The target, an antibiotic biosynthesis monooxygenase from Thermincola: MIISIGRLVFKPGMEAKGLETVFENSALGAEQKGCLEATVLQNLDNPAEVLLISKWQDQVSYSNAITNLKRDPKARRLFLKVLPQLEKQPTYASYKILPT

The starting nanobody: EVQLVESGGGLVQPGGSLRLSCAASGVTYSTLLMGWFRQAPGKGREFVATHEVIENGERTNYADSVKGRFTISRDNAGNSVYLQMNSLRAEDTAVYYCLFMYDTTGVRASDWGYWGQGTQVTVSS

Backbone model:
């Protein structure tokens, strides 16, 4: 299983509008085959910081989902829409769950 | 490794013109979207113009603030994007960044778009 984490920091006063855009983006991701979970977290100490967390069945389903979304003009528009709402560039990372 | 290099920025008087260029290297993929964003001091990145590949050809989009003054274009190979900026105003002062989005498979979400380092445009009398 793969976990993707996106970190976004909104500009002051853009938090509500930024969350609307993020929820729309998360909904498109959640519709992709192999998406097991999609969650938006807000930092309790800094409400302008959010994490986009998604869980995927495997690397192939995650890679296919990214490819499909990049080819979708609606998803590209949401990507471009969020950028001016951010204080700084978003960061993304993907993680493999290690057995314990 | 994808590298984007902006050029063509500088100091110009109000009403003047500049042509920005952005060249991509280290790429073997088709381009889905090329664009220009700008960032003034104390503000976030603002959309300026995009050139996008769509099912029935290509589409350009402009921010309302630049329509009729700025023109986005690209080379035939899709490795360079240009921004012709005419009738420049003080409010156009910003760092201009190019953005390329490639039709790639198996990439992480961090590879949605590649940004250049930026080129400064200053419009001042």
């Amino acid at each position: 299983m793969i976990i993707s984490i996106g970190r976004l920091v909104f500009k002051p006063g853009m938090e509500a509008k930024g969350l609307e855009t993020v929820f729309e983006n998360s909904a498109l991701g959640a519709e992709q085959k192999g998406c097991l979970e999609a969650t938006v977290l807000q930092n309790l100490d800094n409400p302008a910081e959010v994490l986009l967390i998604s869980k995927w069945q495997d690397q192939v389903s995650y890679s296919n989902a990214i490819t499909n979304l990049k080819r979708d003009p609606k998803a590209r528009r949401l990507f471009l829409k969020v950028l001016p709402q951010l204080e700084k560039q978003p960061t993304y990372a993907s993680y493999k769950i290690l057995p314990t | 490794e994808v590298q984007l290099v902006e050029s063509g920025g500088g100091l110009v008087q109000p009403g003047g013109s500049l042509r920005l260029s952005c060249a991509a290297s280290g790429v073997t993929y088709s381009t889905l979207l090329m664009g220009w964003f700008r960032q003034a001091p104390g503000k976030g990145r603002e959309f300026v113009a995009t050139h996008e590949v769509i099912e029935n050809g290509e589409r350009t989009n402009y921010a309302d603030s630049v329509k009729g003054r700025f023109t986005i274009s690209r080379d035939n190979a899709g490795n360079s994007v240009y921004l012709q900026m005419n009738s420049l105003r003080a409010e156009d002062t910003a760092v201009y960044y190019c953005l390329f989005m490639y039709d790639t498979t198996g990439v992480r979400a961090s590879d949605w778009g590649y940004w250049g380092q930026g080129t400064q445009v200053t419009v001042s009398s």

The site is mostly helical. The target presents a basic cluster (K70, R71, R76, R77) beside a hydrophobic patch (F79, L80, L83), with a strand carrying Y92, A93 and S94 nearby. The nanobody meets it with all three CDRs and framework residues F37 and W115. Numbering is sequential along each chain, not by an antibody scheme.

Nothing here is measured; every structure and outcome is computed. Each variant is compared with the parent sequence, the best design so far, which carries forward unless I say it is replaced. Mutated residues are always the binder's, and the partners they touch are the target's.

## Variant 1: T50S/Y102W

T50 in CDR2 grazes L80, and Y102 in CDR3 hydrogen-bonds to K70 through the backbone. T50S/Y102W renders the binder neither more nor less potent in the prediction. Both contacts survive, and a backbone bond plausibly cares little which ring hangs off it.

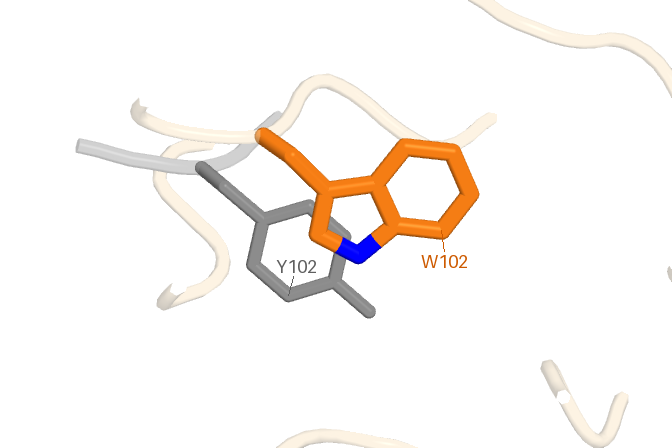
Y102W, with no target residue near enough to draw; close-ups show old side chains gray, new ones orange and target residues blue. Only one of the repeated predictions is pictured each time, with dashes for its possible hydrogen bonds; a bond that most other predictions lack is treated as absent in the text.

## Variant 2: L33G/Y102R

L33 in CDR1 lies against L80, while Y102 makes its backbone bond to K70. Predicted affinity drops sharply, and no reliable binding mode emerges. Glycine gives up a hydrophobic contact and arginine brings positive charge toward a basic surface; either could be responsible.

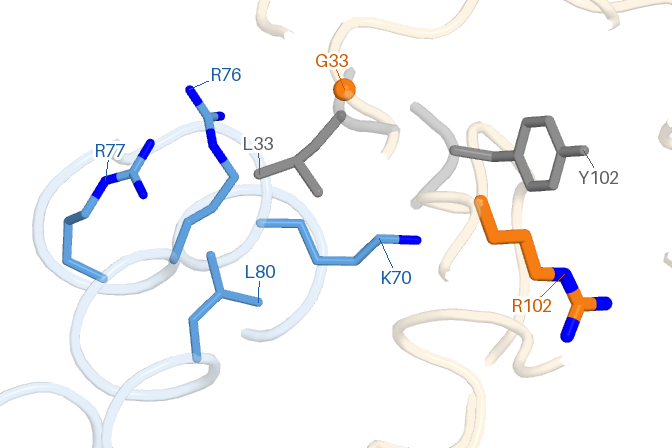
L33G/Y102R overlaid on the parent pose, with target K70, R76, R77 and L80.

## Variant 3: E52Q/Y102F/G113S

E52 in CDR2 forms salt bridges with R76 and R77. In CDR3, Y102 bonds to K70 and G113 brushes F79. The predictions suggest these mutations make the binder far less potent, leaving its placement uncertain. I suspect the lost charge at 52, though it is not tested alone.

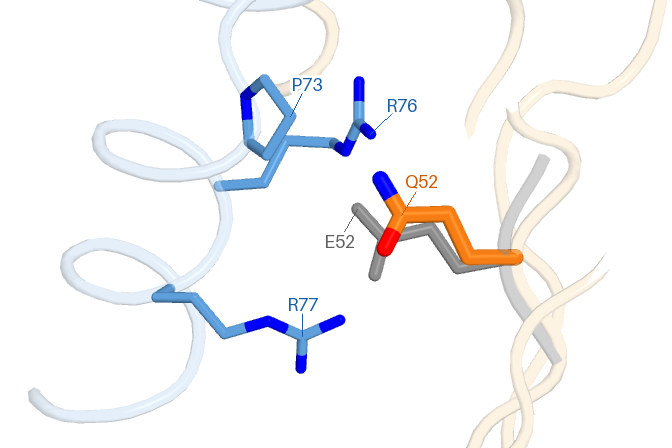
E52Q overlaid on the parent pose, with target P73, R76 and R77.

## Variant 4: L32W/W112F

L32 in CDR1 rests on K70, and W112 in CDR3 nestles among L69, K70, R76 and F79. The takeaway is that predicted binding deteriorates, with no trustworthy complex to inspect. Phenylalanine may underfill the indole's space, or tryptophan may crowd position 32.

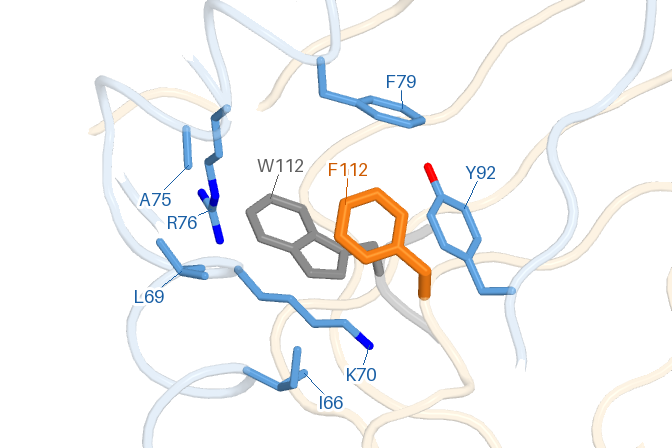
W112F among target L69, K70, R76 and F79.

## Variant 5: L99M/A109P

Both sit in CDR3, L99 just reaching L80 and A109 leaning on Y92. In sum, this is a predicted improvement, and it becomes the parent sequence. P109 contacts I66 as well as Y92, M99 lightly touches F79 and L80, and binder L32 picks up R71. Proline may add nonpolar contact while stiffening the loop, although methionine could contribute too.

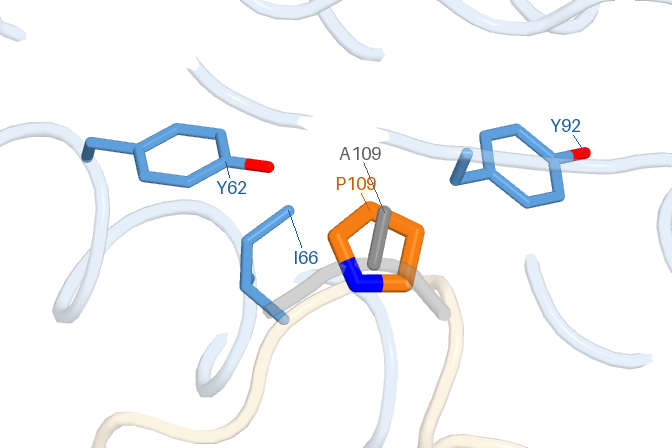
A109P beside target Y62, I66 and Y92.

## Variant 6: E52D/Y102L

E52 pairs with R76 and R77, and Y102 holds K70 by the backbone. E52D/Y102L renders the binder more potent in the model, and both mutations carry forward. D52 bridges only to R76, and L102 keeps the backbone bond. Binder T50, E55 and R108 gain contacts with L80, P73 and the Y92 backbone respectively, while V53 loses its bond to R76. The shorter acid may let the loops settle better, but leucine's share is unknown.

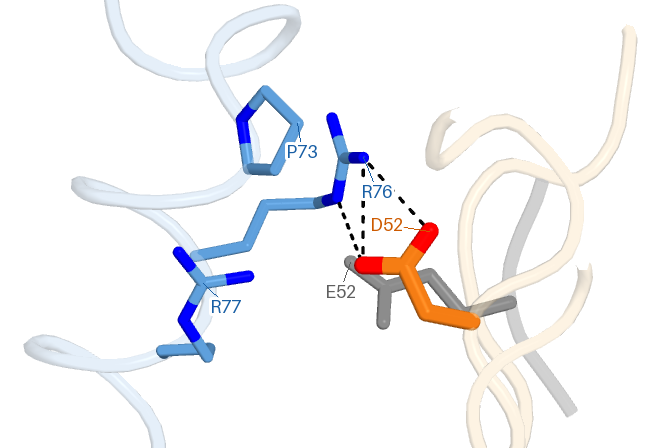
E52D near target P73, R76 and R77.

## Variant 7: R108Y/G113T

R108 in CDR3 lies on Y92 and hydrogen-bonds to its backbone; G113 skims F79. Predicted affinity goes down. Y108 contacts Y92 and A93 and hydrogen-bonds to S94, but binder M101, L102 and T104 all lose contacts with K70, despite a new salt bridge to it from D103. Threonine at 113 may distort a loop that needs glycine's flexibility.

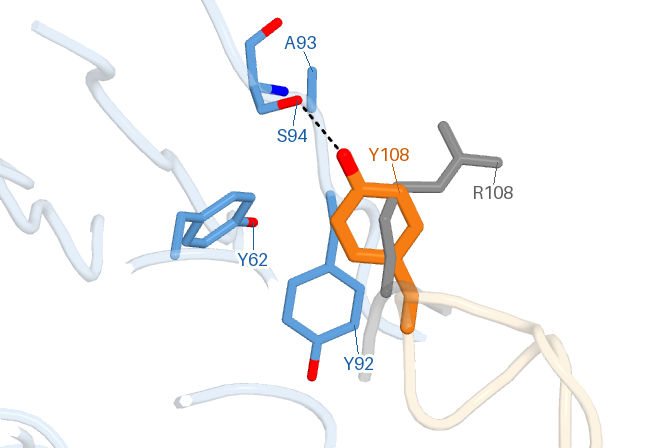
R108Y with target Y62, Y92, A93 and S94.

## Variant 8: E58Y/T105D

E58 in CDR2 has no consistent partner, and T105 in CDR3 sits against T67. Relative to the parent sequence, the pair is expected to make the binder much less potent. Y58 still finds no partner, and D105 trades T67 for a salt bridge with R71. The contacts do not explain so large a loss.

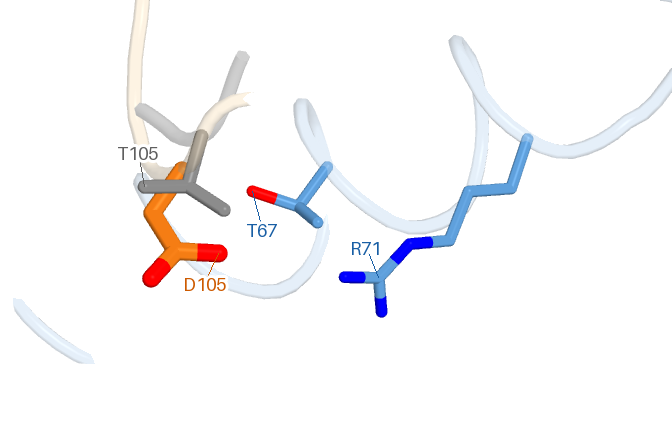
T105D with target T67 and R71.

## Variant 9: M101F/R108Y/S110T

Within CDR3, M101 touches K70, R76 and F79, while R108 and S110 both lie on Y92. Here, predicted binding deteriorates badly. The nanobody docks differently: F101 retains only F79, T110 stays on Y92, and Y108 lands on target N25 and L52. A rigid ring may not fit where flexible methionine does.

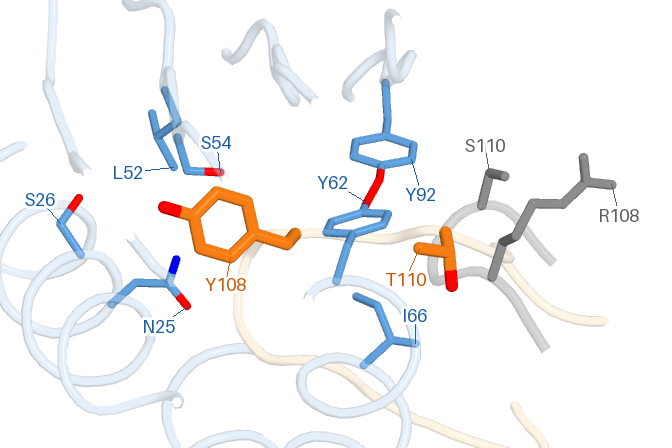
R108Y/S110T, the parent overlaid on the new pose, with target N25, L52 and Y92.

## Variant 10: E55K/M101L/D103S

E55 in CDR2 touches P73, M101 spans K70, R76 and F79, and D103 in CDR3 forms a salt bridge with R71. The computed result is a large setback, without a dependable pose. Removing two acids and adding a lysine may suit this basic site poorly, and branched leucine may not reproduce methionine's fit.

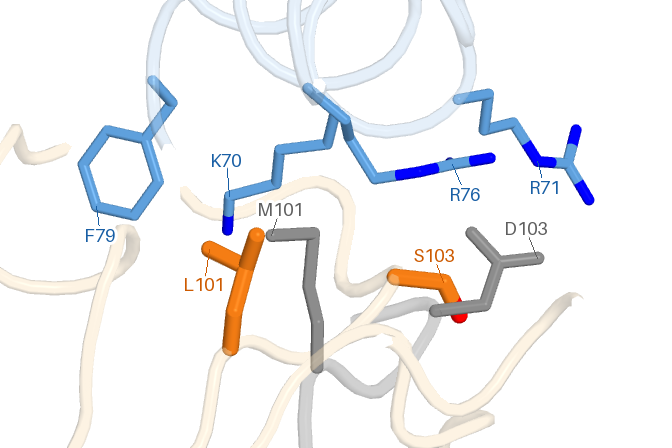
M101L/D103S with target K70, R71, R76 and F79.

## Variant 11: M101F/R108Y

M101 again starts against K70, R76 and F79, and R108 against Y92. The pair renders the binder far less potent in the prediction, and its position is unresolved. So variant 9's loss does not require S110T. Since R108Y does less harm in variant 7, suspicion falls on phenylalanine.

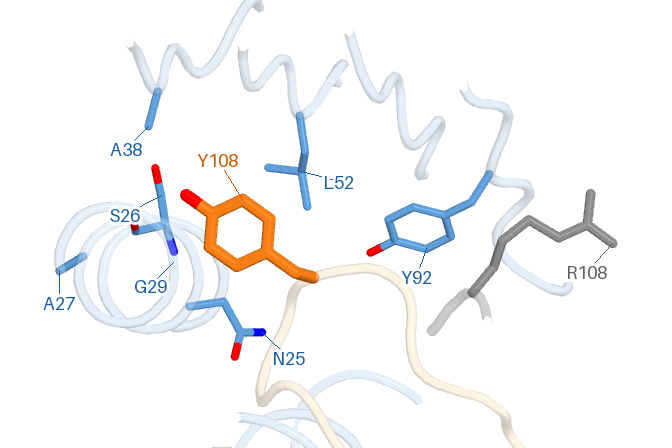
R108Y overlaid on the parent pose, with target N25, L52 and Y92.

## Variant 12: S110T/G113T

S110 rests on Y92, and G113 is at the edge of F79. Predicted affinity falls. T110 adds P90 and T113 still only brushes F79, but the same K70 contacts vanish as in variant 7. That points to their shared mutation, G113T.

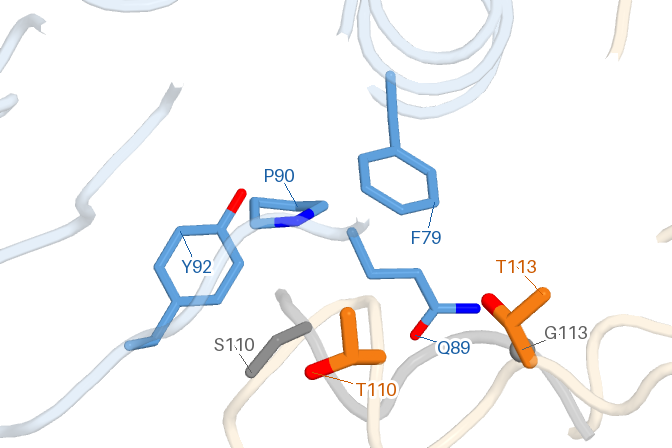
S110T/G113T with target F79, P90 and Y92.

## Variant 13: T105D/G106S

These CDR3 neighbours both engage T67, T105 by packing and G106 through a backbone hydrogen bond. The model suggests a less potent binder than the parent sequence. D105 has no stable partner, S106 only grazes I66 and K70, and binder F37 leaves L83. Letting go of T67 probably unsettles the loop.

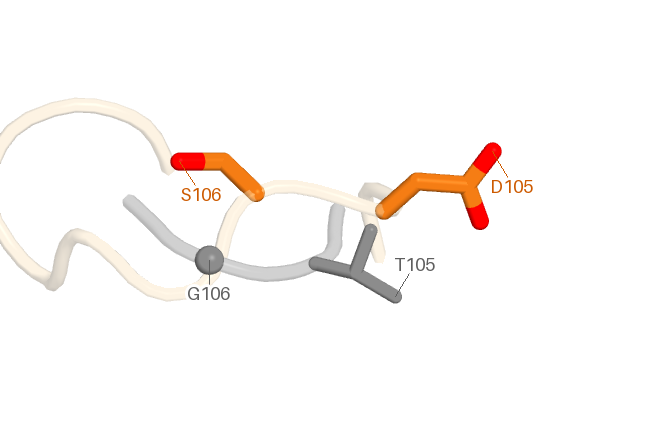
T105D/G106S, the parent overlaid on the new pose, with no target residue near enough to draw.

## Variant 14: S30R/E55K/R108Y

S30 in CDR1 makes no regular contact, E55 touches P73, and R108 engages Y92. The upshot is that predicted binding improves, and this becomes the parent sequence. Neither R30 nor K55 has a steady partner, but Y108 lies against Y62, Y92 and A93 and hydrogen-bonds to S94, including its backbone. Binder L32 gains R71 and R76, and V53 recovers its bond to R76. Tyrosine, now with G113 intact, is the likeliest contributor, though it is not isolated.

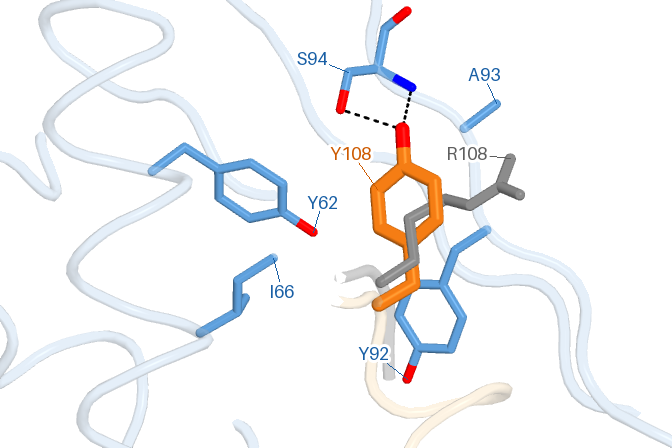
R108Y with target Y62, Y92, A93 and S94.

## Variant 15: L32Y/Y108F

L32 now touches K70, R71 and R76, and Y108 reaches along the strand to S94. This comes out as a major predicted setback, with no convincing complex. Phenylalanine lacks the hydroxyl that presumably bonds to S94, and a ring at 32 may be too bulky, as in variant 4.

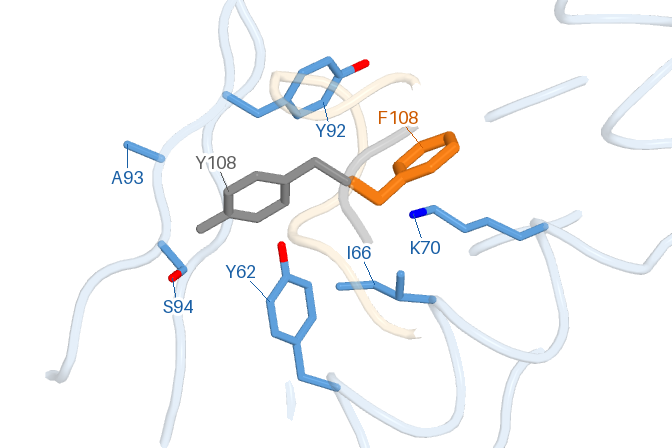
Y108F with target Y62, Y92, A93 and S94.

## Variant 16: T104W/G106L/W112E

In CDR3, T104 hydrogen-bonds to K70, G106 bonds to T67, and W112 sits among L69, K70, A75 and F79. The mutations render the binder much less potent in the model, which cannot place it with confidence. Two small residues become bulky and a largely nonpolar niche is offered an acid; any of these could suffice.

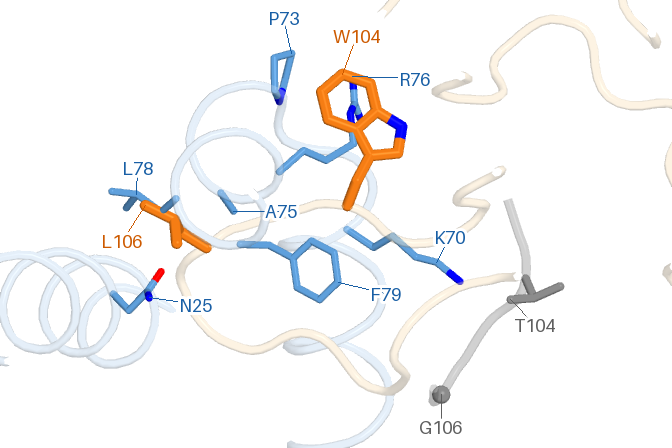
T104W/G106L overlaid on the parent pose, with target K70, R76 and F79.

## Variant 17: R59W/T105H/S110N

R59 in CDR2 lies near the like-charged R77, T105 touches T67, and S110 touches P90 and Y92. Predicted affinity goes down steeply. W59 rests on R77, H105 hydrogen-bonds to R71 and N110 to Y62, but the pose shifts, and binder L32 and V53 both lose R76. The new contacts seem to come at the cost of the original seating.

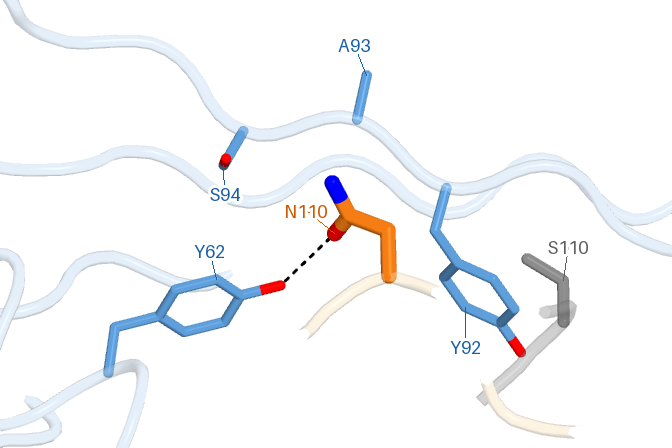
S110N, the parent overlaid on the new pose, with target Y62, Y92, A93 and S94.

## Variant 18: D52E/Y108R

D52 pairs with R76, and Y108 contacts Y62, Y92, A93 and S94. Restoring the starting residues is predicted to leave the binder far less potent than the parent sequence. E52 keeps the salt bridge, whereas R108 holds only Y92. That favors tyrosine's broader contact as the explanation, though the longer acid may also matter.

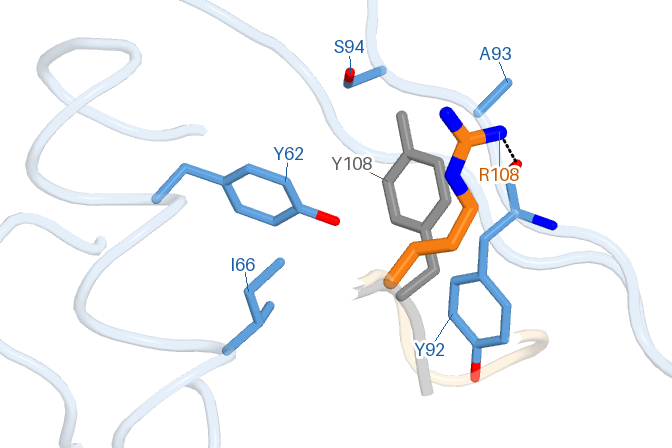
Y108R with target Y62, Y92, A93 and S94.

## Variant 19: M99I/W112V

M99 makes slight contact with L80, and W112 fills the space between L69, K70, A75 and F79. The takeaway is that predicted binding deteriorates severely, and no credible pose remains. Valine probably leaves a cavity, consistent with the other replacements of W112, although each comes with additional mutations.

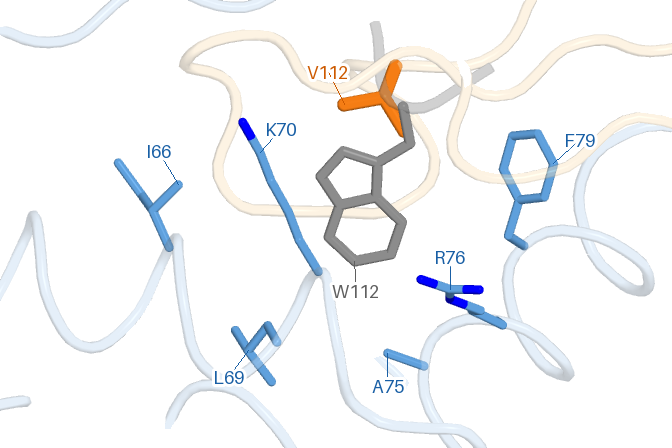
W112V among target L69, K70, A75 and F79.

## What this target wants

The best design is variant 14, carrying S30R/E52D/E55K/L99M/Y102L/R108Y/A109P. It is predicted to bind far better than the start, with a confidently modelled interface.

Its sequence: EVQLVESGGGLVQPGGSLRLSCAASGVTYRTLLMGWFRQAPGKGREFVATHDVIKNGERTNYADSVKGRFTISRDNAGNSVYLQMNSLRAEDTAVYYCMFMLDTTGVYPSDWGYWGQGTQVTVSS

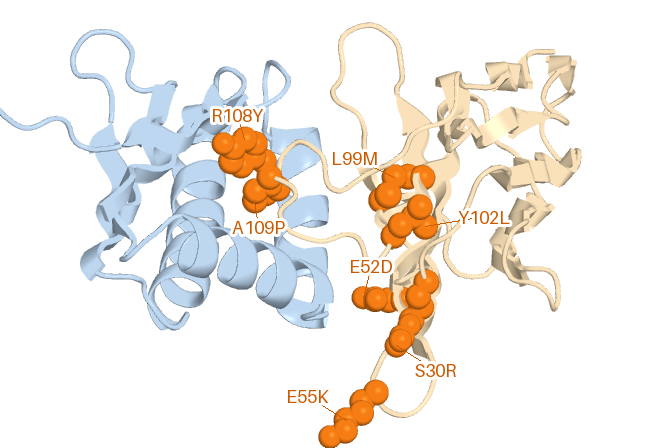
The final complex, target pale blue and binder pale orange, with side chains that differ from the start as orange spheres.

The predictions favor a nonpolar core of tryptophan at 112 and methionine at 101 against target F79, with binder L33, F37 and W115 covering target L80 and L83. The basic cluster suits aspartates at 52 and 103, paired with R76 and R71, and leucine at 32. Binder T104, T105 and G106 follow the helix at T67 and K70, while position 102 bonds through its backbone and accepts differing side chains. Toward the Y92–S94 strand, the preference is for tyrosine at 108, supplying both a ring and a hydroxyl, beside proline at 109.

Every variant carries several mutations, so the warnings are inferences. The models disfavor shrinking W112, placing rings at 32 or 101, replacing glycines 106 and 113, neutralizing the paired acids, and gaining new polar contacts at the expense of the hold on T67, K70 and R76.